Substitutions in a nanobody against a HicB family protein

The target is a HicB family protein from Frankiaceae, possibly a single domain of it: MSASPGVAGTARLISMERAARLTAVVTHEGDWYVARALEVEVTSQGASVEESLANLREALELYFEDQPFPVTAADGPIVAPLDIRLSA

The starting binder is a 120-residue nanobody: QVQLQESGGGLVQPGGSLRLSCAASGSFSSILKMGWYRQDPGKGRELVALIRSDGSTKYAGSVKGRFTISRDNAKNTVYLEMSSLKPEDTAVYYCNALVRLSPNSVTAFWGQGTQVTVSS

The two are predicted to dock like this:
Amino acid sequence: MSASPGVAGTARLISMERAARLTAVVTHEGDWYVARALEVEVTSQGASVEESLANLREALELYFEDQPFPVTAADGPIVAPLDIRLSA
Amino acid sequence: QVQLQESGGGLVQPGGSLRLSCAASGSFSSILKMGWYRQDPGKGRELVALIRSDGSTKYAGSVKGRFTISRDNAKNTVYLEMSSLKPEDTAVYYCNALVRLSPNSVTAFWGQGTQVTVSS
Repeated sequence: MSASPGVAGTARLISMERAARLTAVVTHEGDWYVARALEVEVTSQGASVEESLANLREALELYFEDQPFPVTAADGPIVAPLDIRLSA
Repeated sequence: QVQLQESGGGLVQPGGSLRLSCAASGSFSSILKMGWYRQDPGKGRELVALIRSDGSTKYAGSVKGRFTISRDNAKNTVYLEMSSLKPEDTAVYYCNALVRLSPNSVTAFWGQGTQVTVSS
């Protein structure tokens, strides 16, 4: 069995669906939860964290329905907390 | 910041027709896409039809040939002409808009939904 996936020039029938991972951040803003993607500037909102994420997923699927989807799994954003000092 | 107002839902017999409307208002630079989703109780929302800024369209296979989406750019309004309606089309229909609010901000908004019921 070949260690090399897919030989160049070989046509295959493949699934047109594939899963992709993007990173979302949710913030509580007034009575709403706002979900925003980090890899693209797309947002949506909902009345709960779960609703805001579901709405964002649909927004991202709509955003990408007619354009190439990035395939860069190794280059996802890094989310890190920072501790800073402030005057009292 | 953007409001979507749906109208045109109601009760109709099988084989009947309805026209849904959705008007977008508020502060935005442009509308990238508008469309219609529908949802049965206990199920996820499914895309019904969408129209892109260049006027091109996309339809779910289950409605192709029976439904037509169109847009009036002057009114920022999208329409869904539904014909040959079947009981399976019964759902809450939600308008959706993907909107550019600023050069680096794209946001999706959904309407509150309008009920379509197809029943004898």

The site on the target comprises a strand with its adjoining loop residue (Glu41 to Gln45) and a helix presenting Asn55, Glu58, Ala59, Leu62 and Tyr63, with acidic Glu65 and Asp66 at its end. The binder's third variable loop, CDR3, pairs with the strand, its framework residues Arg45 and Trp110 meet the helix, and its Lys33, Arg52 and Lys58 face the acidic pair. Numbering is sequential along each chain and follows no antibody scheme.

All structures and effects on binding here are computed, not measured. Each variant is built on the running best, initially the starting binder.

F109K replaces a CDR3 phenylalanine that only grazes target Gln45. Under this substitution, predicted affinity moves sharply downward. The variant has no reliable placement on the target, so its contacts cannot be read. So faint an original contact does not explain the loss, though the ring may help support the binder's own loop.

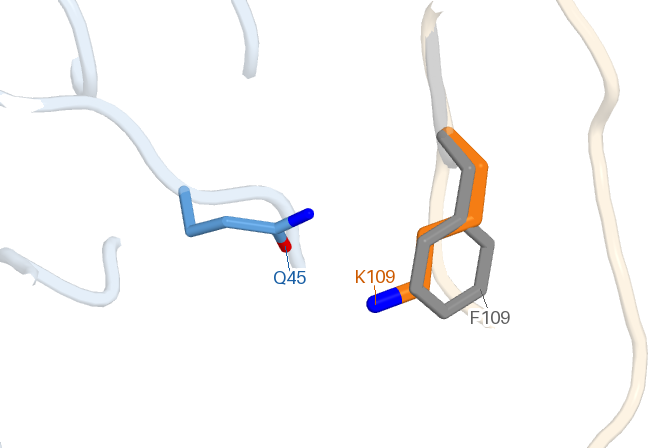
F109K laid onto the earlier design's pose near target Gln45, with the old side chain gray, the new one orange and the target blue. Dashes in these pictures mark polar contacts in a single prediction; the description keeps to bonds found in a majority of the models.

L32G removes the side chain of a CDR1 leucine that has no stable contact with the target. Owing to this substitution, the modelled complex strengthens, and the variant becomes the running best. The glycine makes no stable contact either, but binder Lys33, Leu50 and Leu98 gain packing against target Glu65, Leu62 and Ala59, respectively. Binder Thr107 loses a hydrogen bond to target Thr43, and binder Ala108 its packing with target Ala59. Glycine's flexibility may let nearby residues settle more comfortably.

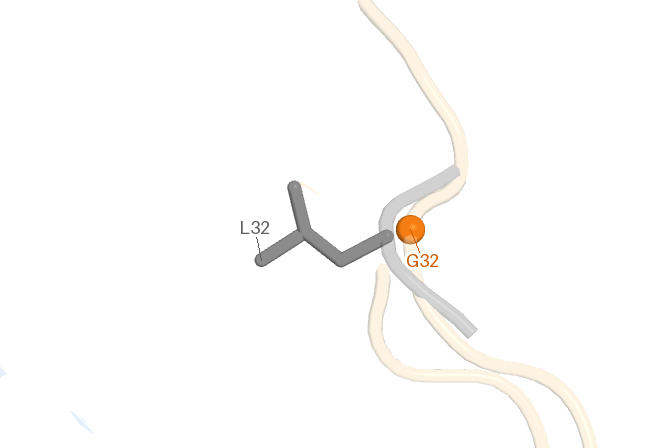
L32G, with no target residue close enough to be drawn.

T107I and F109I change two CDR3 residues that rest against target Thr43 and Gln45, respectively. Following these substitutions, the complex shows severely impaired predicted binding. No dependable bound arrangement emerges. Isoleucine generally suits strands, but that preference seems insufficient here, and either substitution could be responsible.

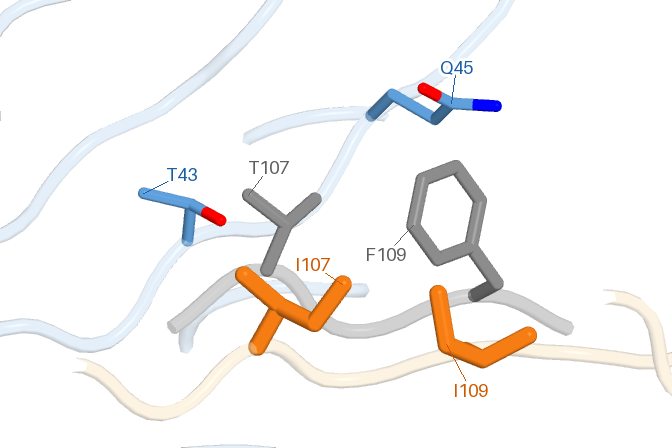
T107I and F109I beside target Thr43 and Gln45.

R52S shortens the CDR2 arginine that forms salt bridges with target Glu65 and Asp66 and lies against the latter. Should it be made, recognition of the target is expected to deteriorate greatly. The binder's position becomes uncertain, plausibly because serine has neither the reach nor the charge to engage the acidic pair.

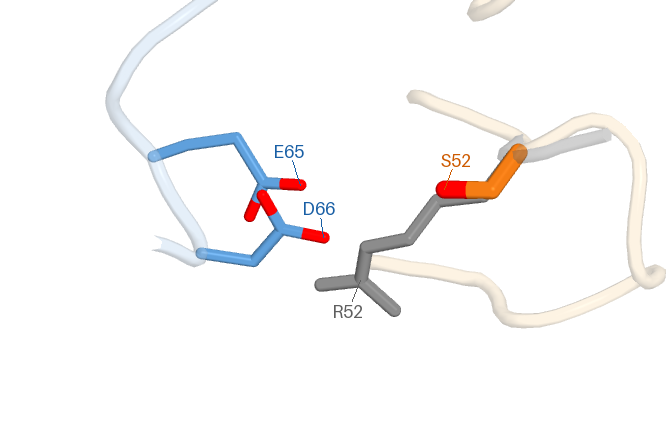
R52S laid onto the earlier design's pose, with target Glu65 and Asp66.

A108P alters a CDR3 alanine whose backbone hydrogen-bonds with target Thr43, Ser44 and Gln45. This variant is predicted to be a far worse binder than the running best. It finds no convincing position on the target. Proline lacks an amide hydrogen and restricts the backbone, so it probably disrupts the strand pairing.

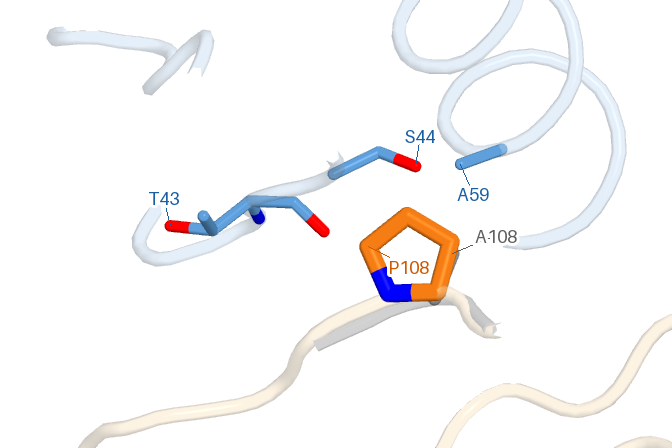
A108P laid onto the earlier design's pose, with target Thr43, Ser44 and Ala59.

L98S and T107I change a CDR3 leucine lying against target Ala59, Leu62 and Tyr63, and the threonine against target Thr43. In simulations, this variant is predicted to bind far less favorably than the running best. Its placement is unresolved. Small, polar serine would cover the hydrophobic helix face poorly, but T107I appears in an earlier unfavorable pair too and may contribute.

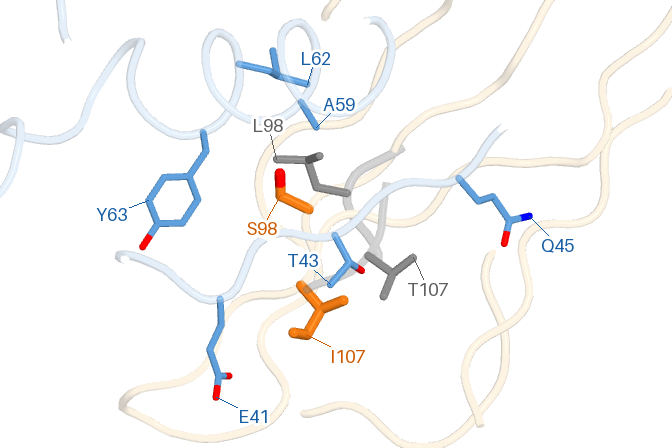
L98S and T107I, with target residues including Thr43, Ala59, Leu62 and Tyr63.

M34A trims a CDR1 methionine with no lasting target contact, while V106W enlarges a CDR3 valine whose backbone pairs with target Glu41 and Thr43. Under these substitutions, predicted affinity moves upward, and both join L32G in the running best. Binder Trp106 keeps the backbone bonds and adds packing against target Tyr63, while binder Ala34 brushes target Leu62. The added aromatic contact is a plausible cause, although neither substitution is tested alone.

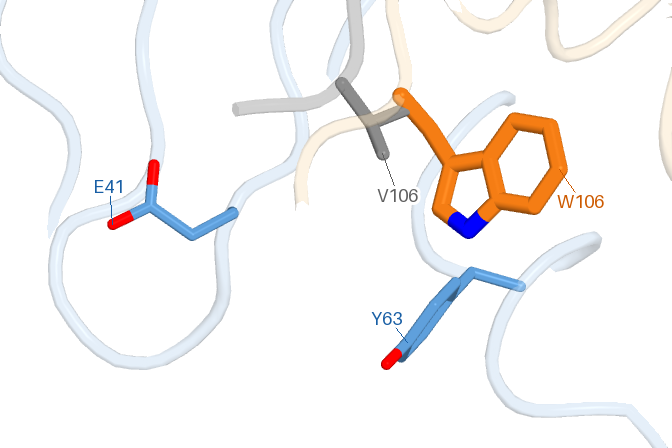
V106W with target Glu41 and Tyr63.

A34P replaces that new CDR1 alanine, in light contact with target Leu62. Owing to this substitution, the modelled complex weakens greatly. The proline has no stable target contact, and salt bridges disappear between binder Lys33 and target Glu65 and between binder Arg52 and target Asp66. Binder Ala108 also loses its bond to target Ser44. Proline may distort the backbone that positions the neighboring charged residues.

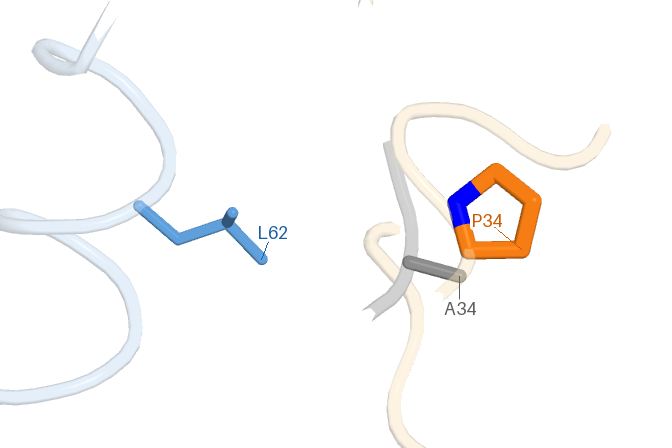
A34P beside target Leu62.

R52N exchanges the CDR2 arginine bridging target Glu65 and Asp66 for asparagine. Following this substitution, the complex shows heavily impaired computed binding. No trustworthy arrangement is found. Asparagine can donate hydrogen bonds but is short and neutral, suggesting that polarity alone cannot replace the salt bridges.

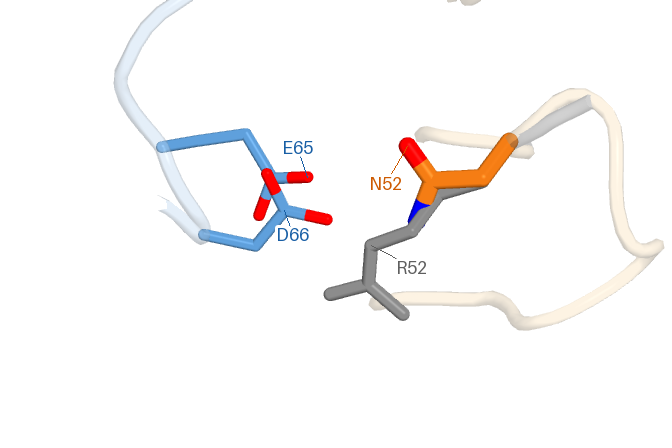
R52N laid onto the earlier design's pose, with target Glu65 and Asp66.

R52D reverses the charge of the same binder arginine, opposite target Glu65 and Asp66. Should it be made, predicted recognition will deteriorate steeply. Again the binder cannot be placed reliably. Repulsion between carboxylates is likely, though the neutral replacements suggest that losing arginine is damaging enough.

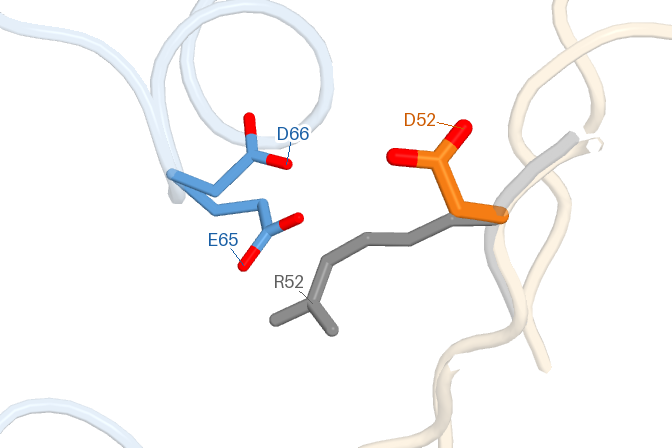
R52D laid onto the earlier design's pose, with target Glu65 and Asp66.

G35T in CDR1 and Y59W in CDR2 enlarge two residues without persistent target contacts. The variant is predicted to be a much worse binder than the running best. Binder Thr35 skims target Leu62, and the tryptophan finds no steady partner. Binder Arg45 and Trp110 lose contacts with target Asn55, as does binder Leu98 with target Ala59. Added bulk at either position may disturb how the binder sits on the helix.

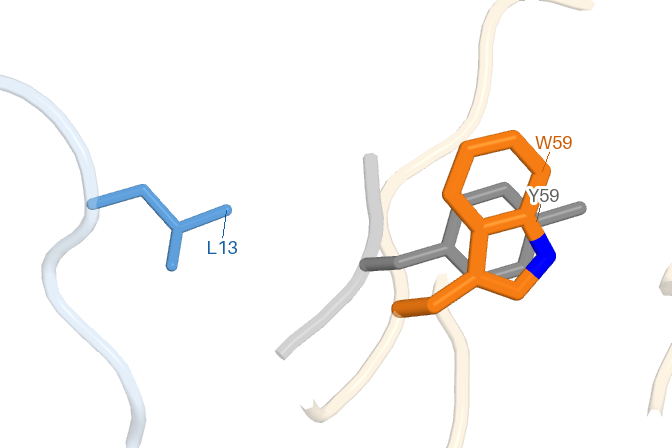
Y59W near target Leu13.

L98F and A108L enlarge two CDR3 residues. The leucine touches target Ala59, Leu62 and Tyr63, while the alanine bonds to the target strand and, in the running best, also touches target Ala59. In simulations, this variant is predicted to bind less favorably than the running best. Binder Phe98 keeps the same partners, but binder Leu108 loses its strand bonds and lies against target Ala59 and Leu62. The binder shifts: its Arg100 and Trp110 gain polar contacts with target Glu41 and Glu58, respectively, while its Arg45 loses bonds to the helix and its Trp106 leaves target Tyr63. The extra volume seems to be accommodated at the expense of strand pairing.

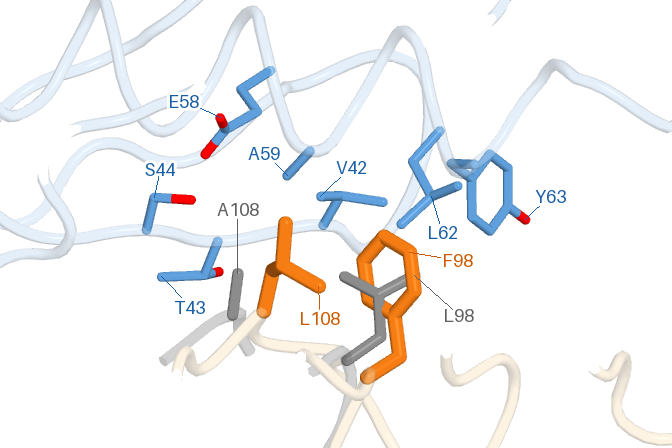
L98F and A108L, with target residues including Thr43, Ser44, Ala59, Leu62 and Tyr63.

N96M replaces an asparagine at the base of CDR3 that just reaches target Leu62. Under this substitution, computed affinity moves upward, and it is carried into the running best. Binder Met96 nestles against target Ala59 and Leu62. A flexible, nonpolar side chain probably suits this hydrophobic patch better than an amide, which is costly to remove from water.

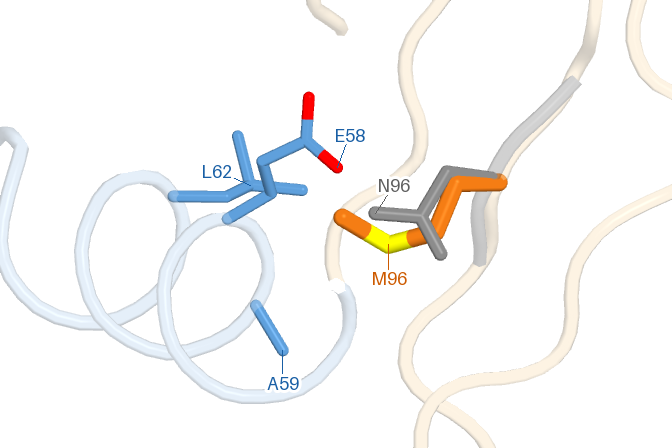
N96M with target Glu58, Ala59 and Leu62.

R52V and Y59Q change two CDR2 residues, the arginine paired with target Glu65 and Asp66 and a tyrosine now grazing target Leu13. Owing to these substitutions, the predicted complex weakens severely. Binder Val52 touches target Asp66 without salt bridges, and binder Gln59 has no stable contact. Binder Lys33 gains packing with target Tyr63 but loses its hold on target Glu65 and the Leu62 backbone. Lost charge would fit the other arginine replacements, although Y59Q may contribute.

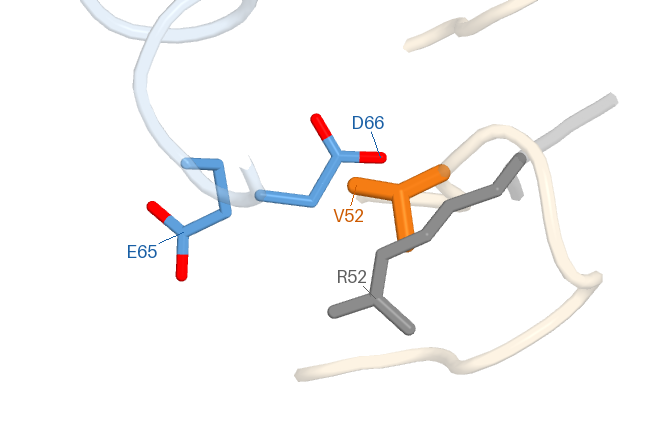
R52V with target Glu65 and Asp66.

K33R changes the CDR1 lysine that hydrogen-bonds to the backbone of target Leu62 and Tyr63 and forms salt bridges with target Glu65 and Asp66. Following this substitution, the complex shows greatly impaired predicted binding. The arginine keeps the bonds to target Leu62 and Asp66, but merely rests against Tyr63 and loses Glu65. Binder Arg52 also loses its bridge to target Glu65, and binder Leu98 its packing with target Leu62. Charge is conserved, so the broader guanidinium group probably fits poorly where lysine's compact tip sits.

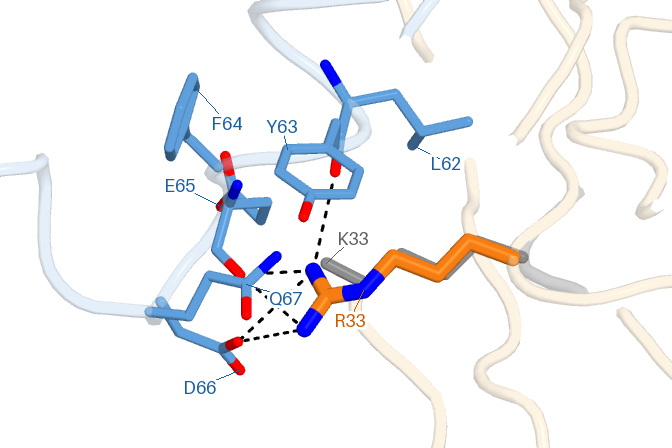
K33R with target Leu62 through Gln67.

Y59V shrinks the CDR2 tyrosine that lightly touches target Leu13. Should it be made, recognition is expected to continue essentially unaltered, and the running best keeps its tyrosine. Valine makes a similarly faint contact, suggesting that the ring contributes little at this edge of the interface.

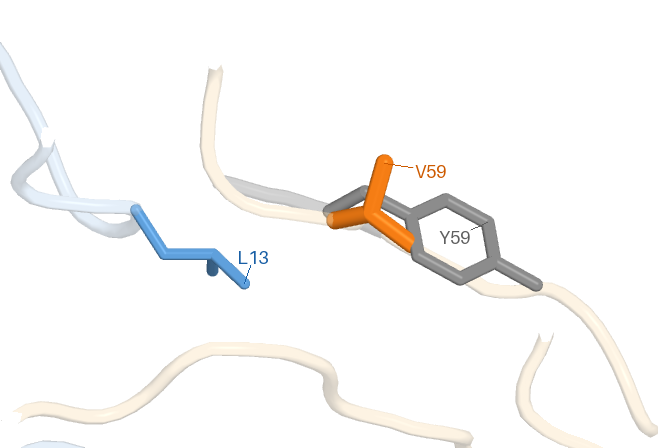
Y59V near target Leu13.

T107V and F109N change the CDR3 residues lying against target Thr43 and Gln45. This variant is computed to be a worse binder than the running best. Both contacts become marginal. Binder Ala108 gains packing with target Ala59 but loses its bond to target Gln45, and binder Lys33 loses packing with target Glu65. A looser fit along the strand may be responsible, though the two effects cannot be separated.

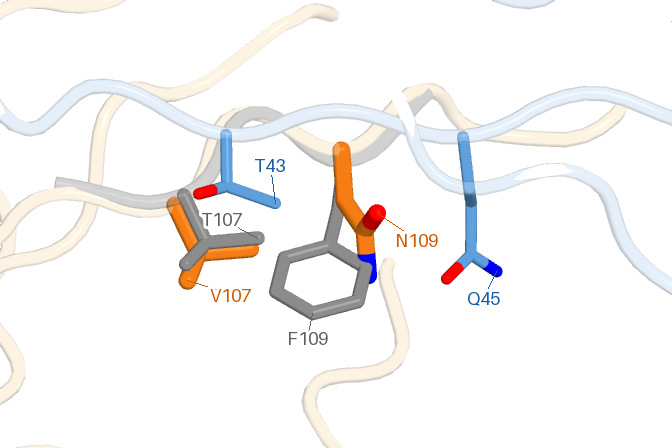
T107V and F109N beside target Thr43 and Gln45.

S105T adds a methyl group to a CDR3 serine in glancing contact with target Glu41. In simulations, this variant is predicted to bind less favorably than the running best. The threonine brushes target Glu41 and Thr43, and these contacts do not explain the decline.

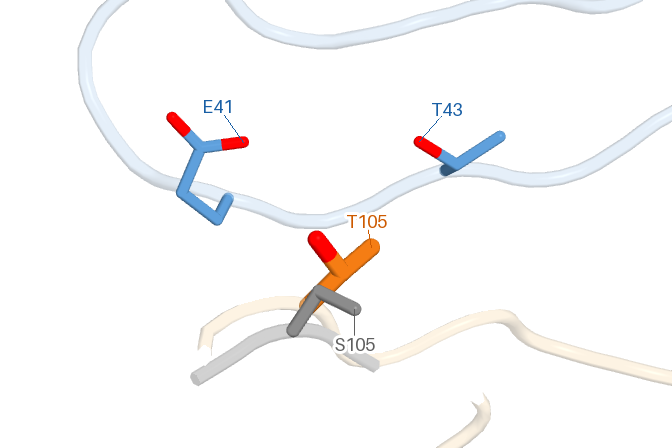
S105T with target Glu41 and Thr43.

The best design overall carries L32G, M34A, V106W and N96M. It is predicted to bind far better than the starting nanobody, and its interface is modelled with confidence.

Its sequence is: QVQLQESGGGLVQPGGSLRLSCAASGSFSSIGKAGWYRQDPGKGRELVALIRSDGSTKYAGSVKGRFTISRDNAKNTVYLEMSSLKPEDTAVYYCMALVRLSPNSWTAFWGQGTQVTVSS

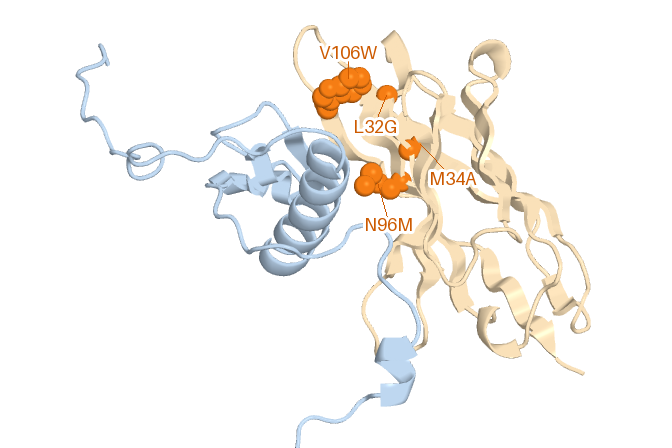
The whole final complex, with the target pale blue, the binder pale orange and side chains that differ from the start as orange spheres.

The predictions favor a binder that engages the target's acidic pair, helix face and strand together. Opposite target Glu65 and Asp66, they favor binder Lys33 and Arg52. Shape appears to matter along with charge, since even arginine is a poor substitute at position 33. Over target Ala59, Leu62 and Tyr63, they favor nonpolar side chains, supplied by binder Leu50, Met96, Leu98 and Trp106, with binder Arg45 and Trp110 holding target Asn55 and Glu58. Along the strand, they favor intact backbone pairing through binder positions 106 and 108, with a small alanine at 108 flanked by Thr107 and Phe109.

In the binder's CDR1, the predictions favor glycine at 32 and, in company with Trp106, alanine at 34. They argue against proline at 34 or 108, neutral or acidic replacements at 52, threonine at 105, and added bulk that gains packing at the cost of backbone hydrogen bonds.